An arginine projecting from a helix of ribosome-binding factor A, from a Deltaproteobacteria bacterium, gave the starting antibody three things to hold: a charge, a hydrogen-bond partner and a long stem to pack against.

Target sequence: MPDERQEARRIIAEVARAVDRRLAVEVRELPGGERLQLVLTHGIHHTQTEVPVASVLSAAESPMARNELRLRVKRATDTMLFKPMPDHRLADVKPVPPPGGQSSFRSPRGRGGR

Starting antibody Fv: VH: QVQLQESGPGLVKPSETLSLTCTVSGFSVGDDFWHWVRQAPGKGLEWLGVIDIDGNPSYNTPFTSRLTISVDTSKNQFSLKLSSVTAADTAVYYCARPDSSFALHWGQGTLVTVSS VL: EIVLTQSPDFQSVTPKEKVTITCRASQSIKKFLHWYQQKPDQSPKLLIKHATTLESGIPSRFSGSGSGTDFTLTINSLEAEDAATYYCQQSYDNPLTFGQGTKLEIK

Every structure and binding effect described here was predicted by computation, not measured. HC and LC mark the antibody's heavy and light chains, each numbered sequentially, and residues without a chain label belong to the target. Each step modified the reference, meaning the best design up to that point.

## Step 1: HC 98 and 102

The replacements were P to R at HC position 98 and F to K at HC position 102. The proline had grazed R114, while the phenylalanine lay against A65 and E68. The variant was inferior by the score and was dropped. HC R98 formed a salt bridge with E68, but HC K102 hardly reached the target, and HC D31 lost its bonds to R72 and R75. The new charge pair probably could not repay these losses.

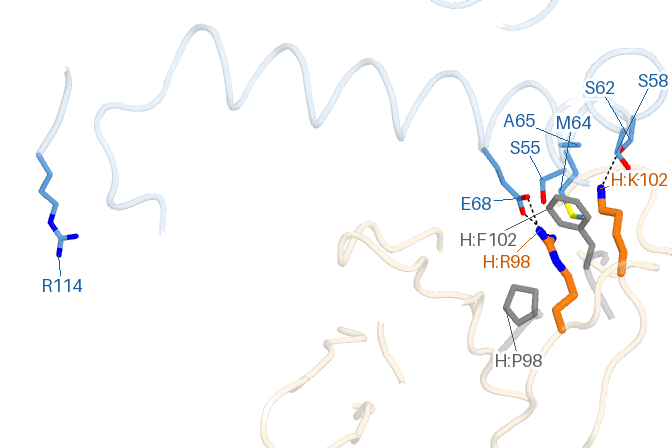
HC P98R and F102K near M64, A65 and E68, with old side chains gray, new ones orange and target residues blue. These views use one predicted model apiece and draw its polar contacts as dashes; only those that persist from model to model count as bonds in the text.

## Step 2: HC 54 and 101

D to E at HC position 54 lengthened the salt-bridge partner of K74, and S to F at HC position 101 replaced a residue with no steady contact. The modelled interaction got stronger, making this the reference. HC E54 kept the bridge and reached L71, despite nearing the like-charged D78, while HC F101 settled against A54. Extra nonpolar contact at either position may explain the gain.

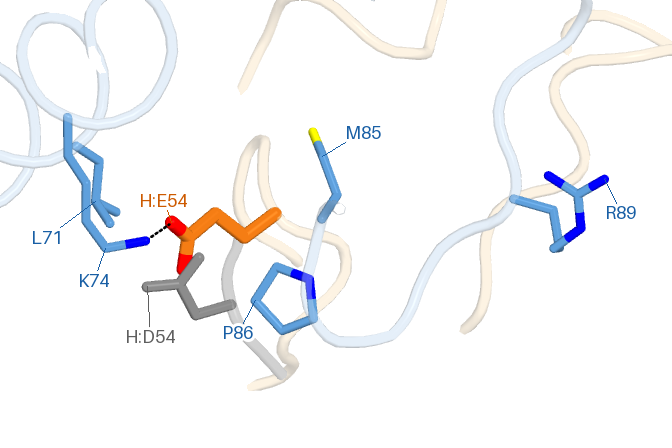
HC D54E beside L71 and K74.

## Step 3: HC 33 and 53

F to D at HC position 33 came with I to V at HC position 53. The ring had covered E68 and L71, and the isoleucine L71, R72 and R75. The pair came out far behind in the prediction. HC D33 put a negative charge near E68, and the shorter HC V53 no longer reached R75, suggesting both repulsion and lost packing.

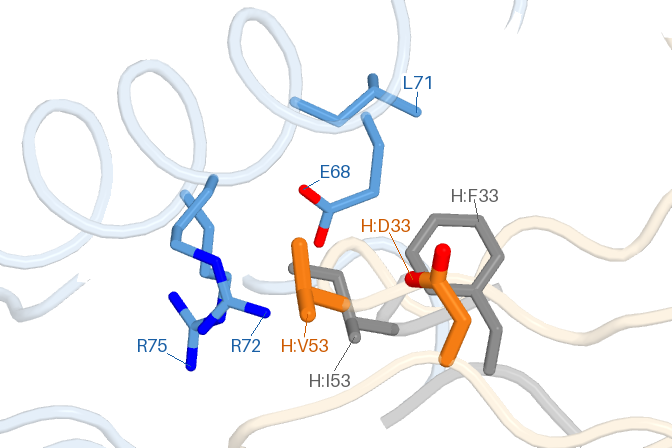
HC F33D and I53V with E68, L71, R72 and R75.

## Step 4: HC 102 and LC 91

This step combined F to W at HC position 102, which touched S55, A65 and E68, with S to R at LC position 91, which skimmed S62 and M64. The combination was expected to hurt badly. HC W102 hydrogen-bonded to E68 and LC R91 formed a salt bridge with it, yet the antibody shifted, losing a bond to R72 and some packing on P63. Two enlarged side chains may have crowded this patch.

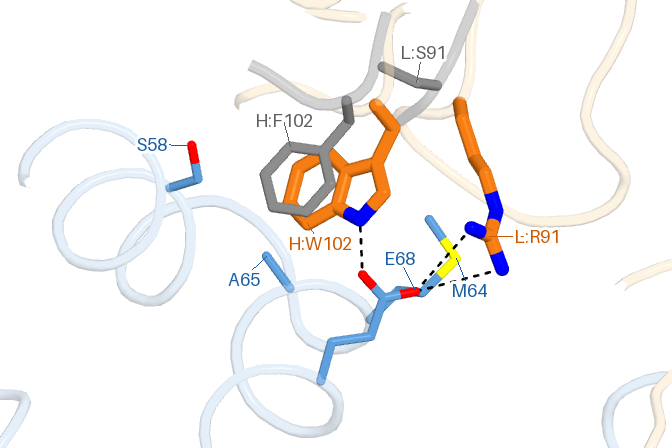
HC F102W and LC S91R near M64, A65 and E68, with the old binder laid onto the new pose.

## Step 5: HC 30 and LC 91

G to S at HC position 30 accompanied S to G at LC position 91. The former site bonded to R75 through its backbone, and the latter only brushed S62 and M64. This design was superior by the score and became the reference. Both sites kept their contacts, so these offered no direct explanation. A shift that brought HC S100 against A54 and S55 may have contributed.

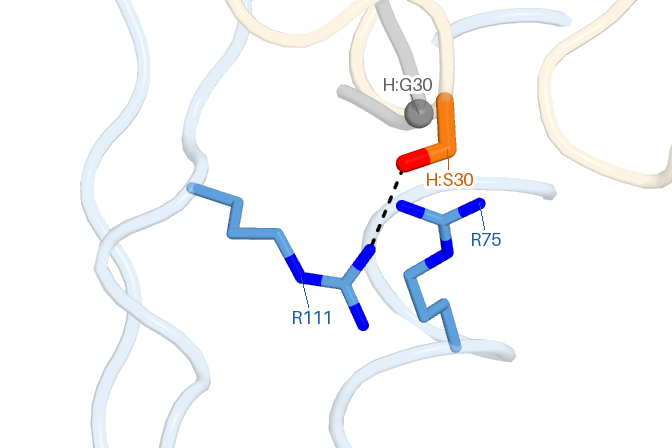
HC G30S with R75 and R111.

## Step 6: HC 31 and LC 93

Next came D to E at HC position 31, whose backbone bonded to R72 and whose charge paired with R75 and R111, and D to G at LC position 93, which rested on P63. The prediction was about level, so the reference stayed. HC E31 still held R72 and R75, perhaps cushioning the loss of several LC contacts, including that of LC 93 with P63.

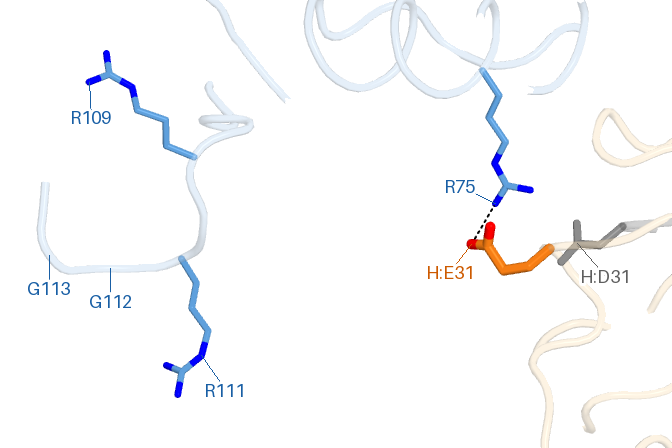
HC D31E near R75 and R111.

## Step 7: HC 54 and 101

E to Y at HC position 54 replaced a partner of L71 and K74, while F to W at HC position 101 enlarged the ring on A54. The modelled interaction hardly changed, and neither was kept. HC Y54 exchanged the salt bridge for hydrogen bonds to D78 and the R75 backbone, apparently a fair trade, and HC W101 still met A54.

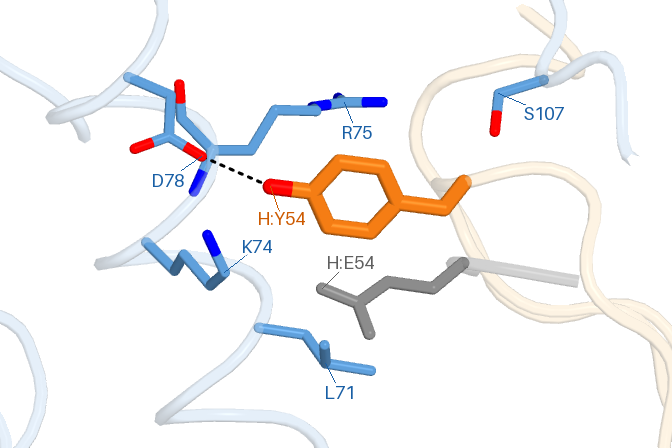
HC E54Y among L71, K74, R75 and D78.

## Step 8: HC 27 and 53

F to W at HC position 27, which had no lasting target contact, was paired with I to E at HC position 53, which spanned L71, R72 and R75. The result was far inferior by the score. HC W27 stayed out of contact. HC E53 gained a salt bridge to R75 but gave up the packing, and HC S30 and HC D31 lost their bonds to that arginine. A nonpolar side chain seemed better suited here.

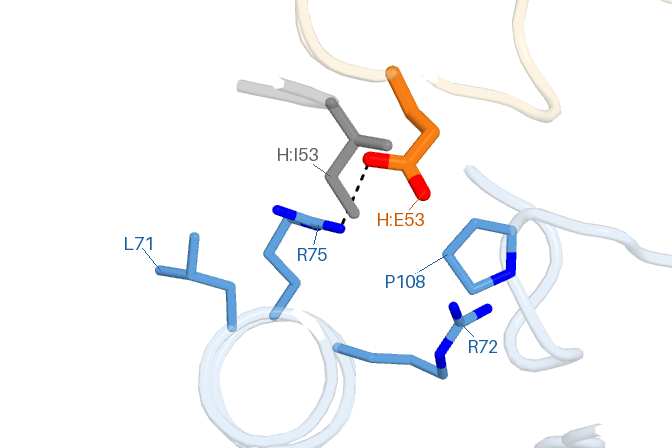
HC I53E facing L71, R72 and R75.

## Step 9: HC 32 and 97

D to N at HC position 32 neutralized an acid that paired with R72 but sat near E68. R to W at HC position 97 altered a residue without a stable target partner. The variant came out even in the prediction and was set aside. HC N32 only grazed R72 and HC W97 found no partner, so removing an attraction and a repulsion may have cancelled out.

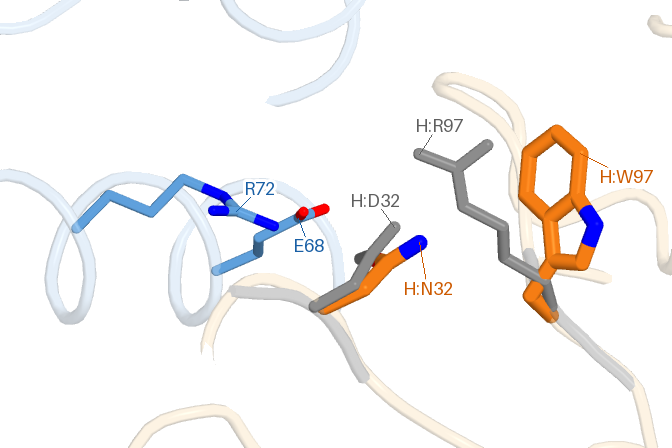
HC D32N and R97W with E68 and R72, the old binder superimposed on the new pose.

## Step 10: HC 30 and 99

The replacements were S to Q at HC position 30, bonded to R75, and D to N at HC position 99, then without steady contact. They were expected to make little difference, and the reference stood. HC Q30 kept the bond, plausibly because it came from the backbone, while HC N99 remained unengaged.

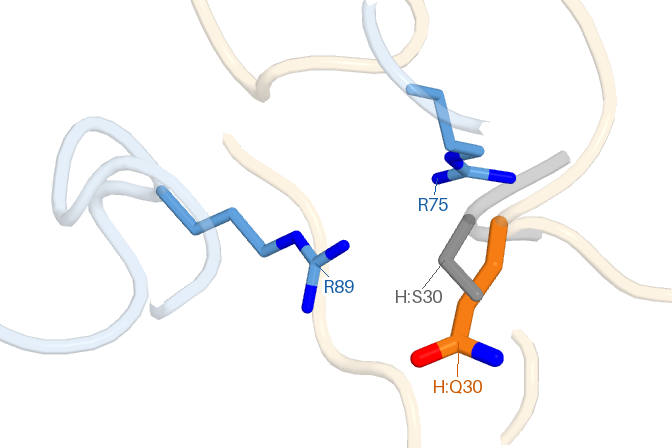
HC S30Q with R75 and R89, the old binder overlaid on the new pose.

## Step 11: HC 31 and 100

D to H at HC position 31 changed the partner of R72, R75 and R111, and S to L at HC position 100 changed that of A54, S55 and S58. The design roughly tied by the score and was not adopted. HC H31 hydrogen-bonded to R72 and R75, and HC L100 moved onto P52. Gains elsewhere, including a backbone bond between LC Y92 and M64, may have offset the losses.

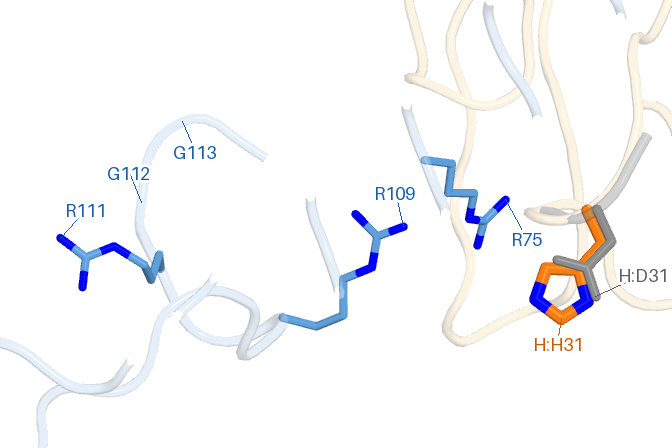
HC D31H near R75 and R111.

## Step 12: HC 99 and LC 32

D to T at HC position 99, an unengaged site, joined F to Y at LC position 32, whose ring lay against S58, E61 and S62. This variant fell far behind in the prediction. It could not be placed reliably on the target, so the cause remained unknown.

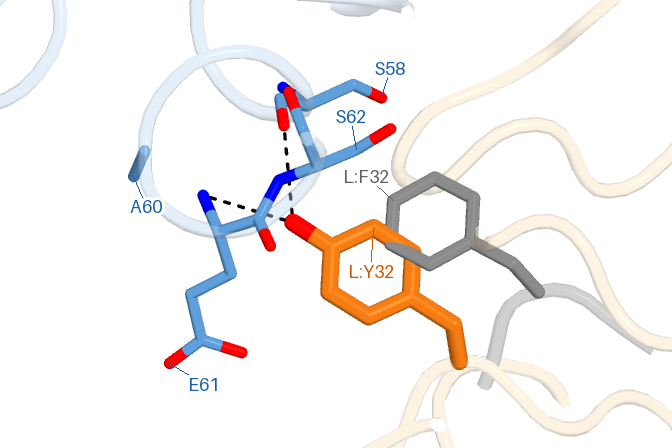
LC F32Y with S58, E61 and S62.

## Step 13: HC 98 and 102

P to H at HC position 98 was combined with F to W at HC position 102. The proline had no consistent contact, and the phenylalanine rested on M64 and A65. The pair came out ahead in the prediction and was carried forward. Both new rings hydrogen-bonded to E68, and the tryptophan preserved the packing, a likely source of the gain. The same tryptophan had appeared in step 4, so its value could not be judged apart from its neighbours.

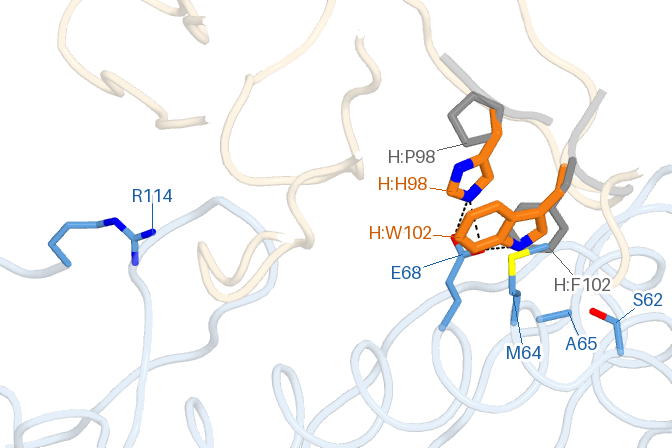
HC P98H and F102W around M64, A65 and E68.

## Step 14: LC 92 and 93

Y to R at LC position 92 replaced a residue touching E61, S62 and P63, and D to E at LC position 93 lengthened one touching P63. The modelled interaction stayed about as strong, leaving the reference in place. LC R92 reproduced the tyrosine's contacts, suggesting that a ring was dispensable there, while LC E93 merely brushed M64.

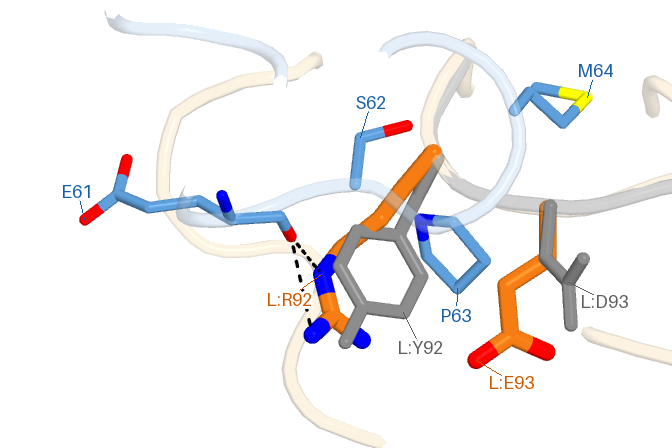
LC Y92R and D93E along E61, S62, P63 and M64.

## Step 15: HC 32 and LC 94

D to Y at HC position 32 removed the acid paired with R72, and N to W at LC position 94 enlarged a residue lying on M64. Together they were expected to hurt greatly. No dependable pose emerged, so excess bulk was only a guess at the reason.

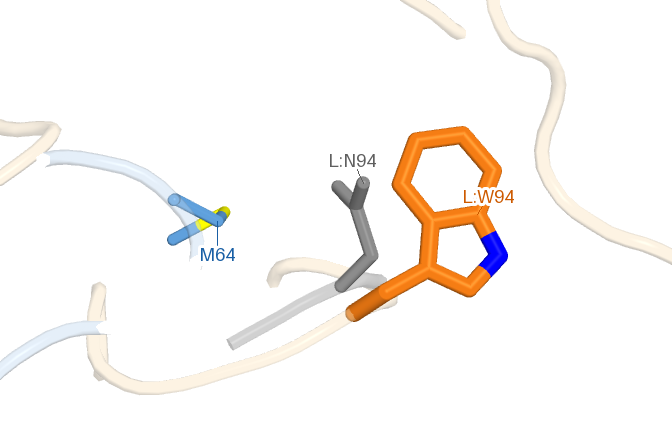
LC N94W beside M64, with the variant laid onto the earlier design's pose.

## Step 16: HC 30 and 100

S to D at HC position 30 came with S to R at HC position 100. The first serine had bonded to R75, and the second had contacted A54, S55 and S58. The modelled interaction got much weaker. HC D30 retained its backbone bond, but HC R100 kept only A54, and HC F101 and HC W102 lost packing. The long arginine may have unsettled the loop.

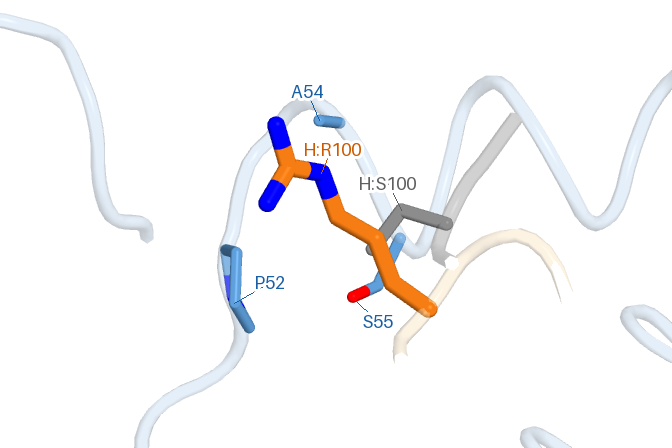
HC S100R near P52, A54 and S55.

## The resulting design

The best design came from step 13 and was far superior to the start by the score, with a confidently predicted interface. It carried HC G30S, D54E, P98H, S101F and F102W, together with LC S91G.

Final sequence: VH: QVQLQESGPGLVKPSETLSLTCTVSGFSVSDDFWHWVRQAPGKGLEWLGVIDIEGNPSYNTPFTSRLTISVDTSKNQFSLKLSSVTAADTAVYYCARHDSFWALHWGQGTLVTVSS VL: EIVLTQSPDFQSVTPKEKVTITCRASQSIKKFLHWYQQKPDQSPKLLIKHATTLESGIPSRFSGSGSGTDFTLTINSLEAEDAATYYCQQGYDNPLTFGQGTKLEIK

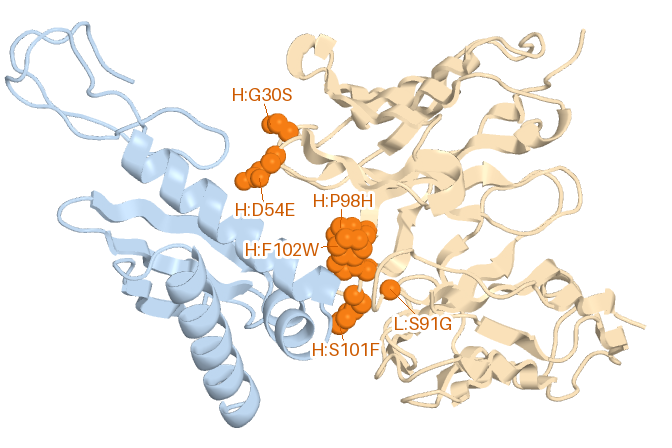
The whole final complex, with the target pale blue, the binder pale orange and side chains that differ from the start as orange spheres.

The predictions favored nonpolar side chains at HC 33 and 53 against L71 and its neighbours, bordered by polar partners for R72, K74 and R75 at HC 30 to 32 and HC 54. They also favored hydrogen-bonding rings at HC 98 and 102 around E68, an aromatic at HC 101 on A54, and a small residue at LC 91. LC F32, LC Y92, LC N94 and LC L96 covered the stretch from S58 to M64.

Designs fared poorly when they put charges at HC 33, 53 or 102, or arginine at HC 100 or LC 91, even where a new salt bridge formed. Enlarging LC 32 or 94 also looked risky. Because replacements came in pairs, these preferences for single positions remained inferences.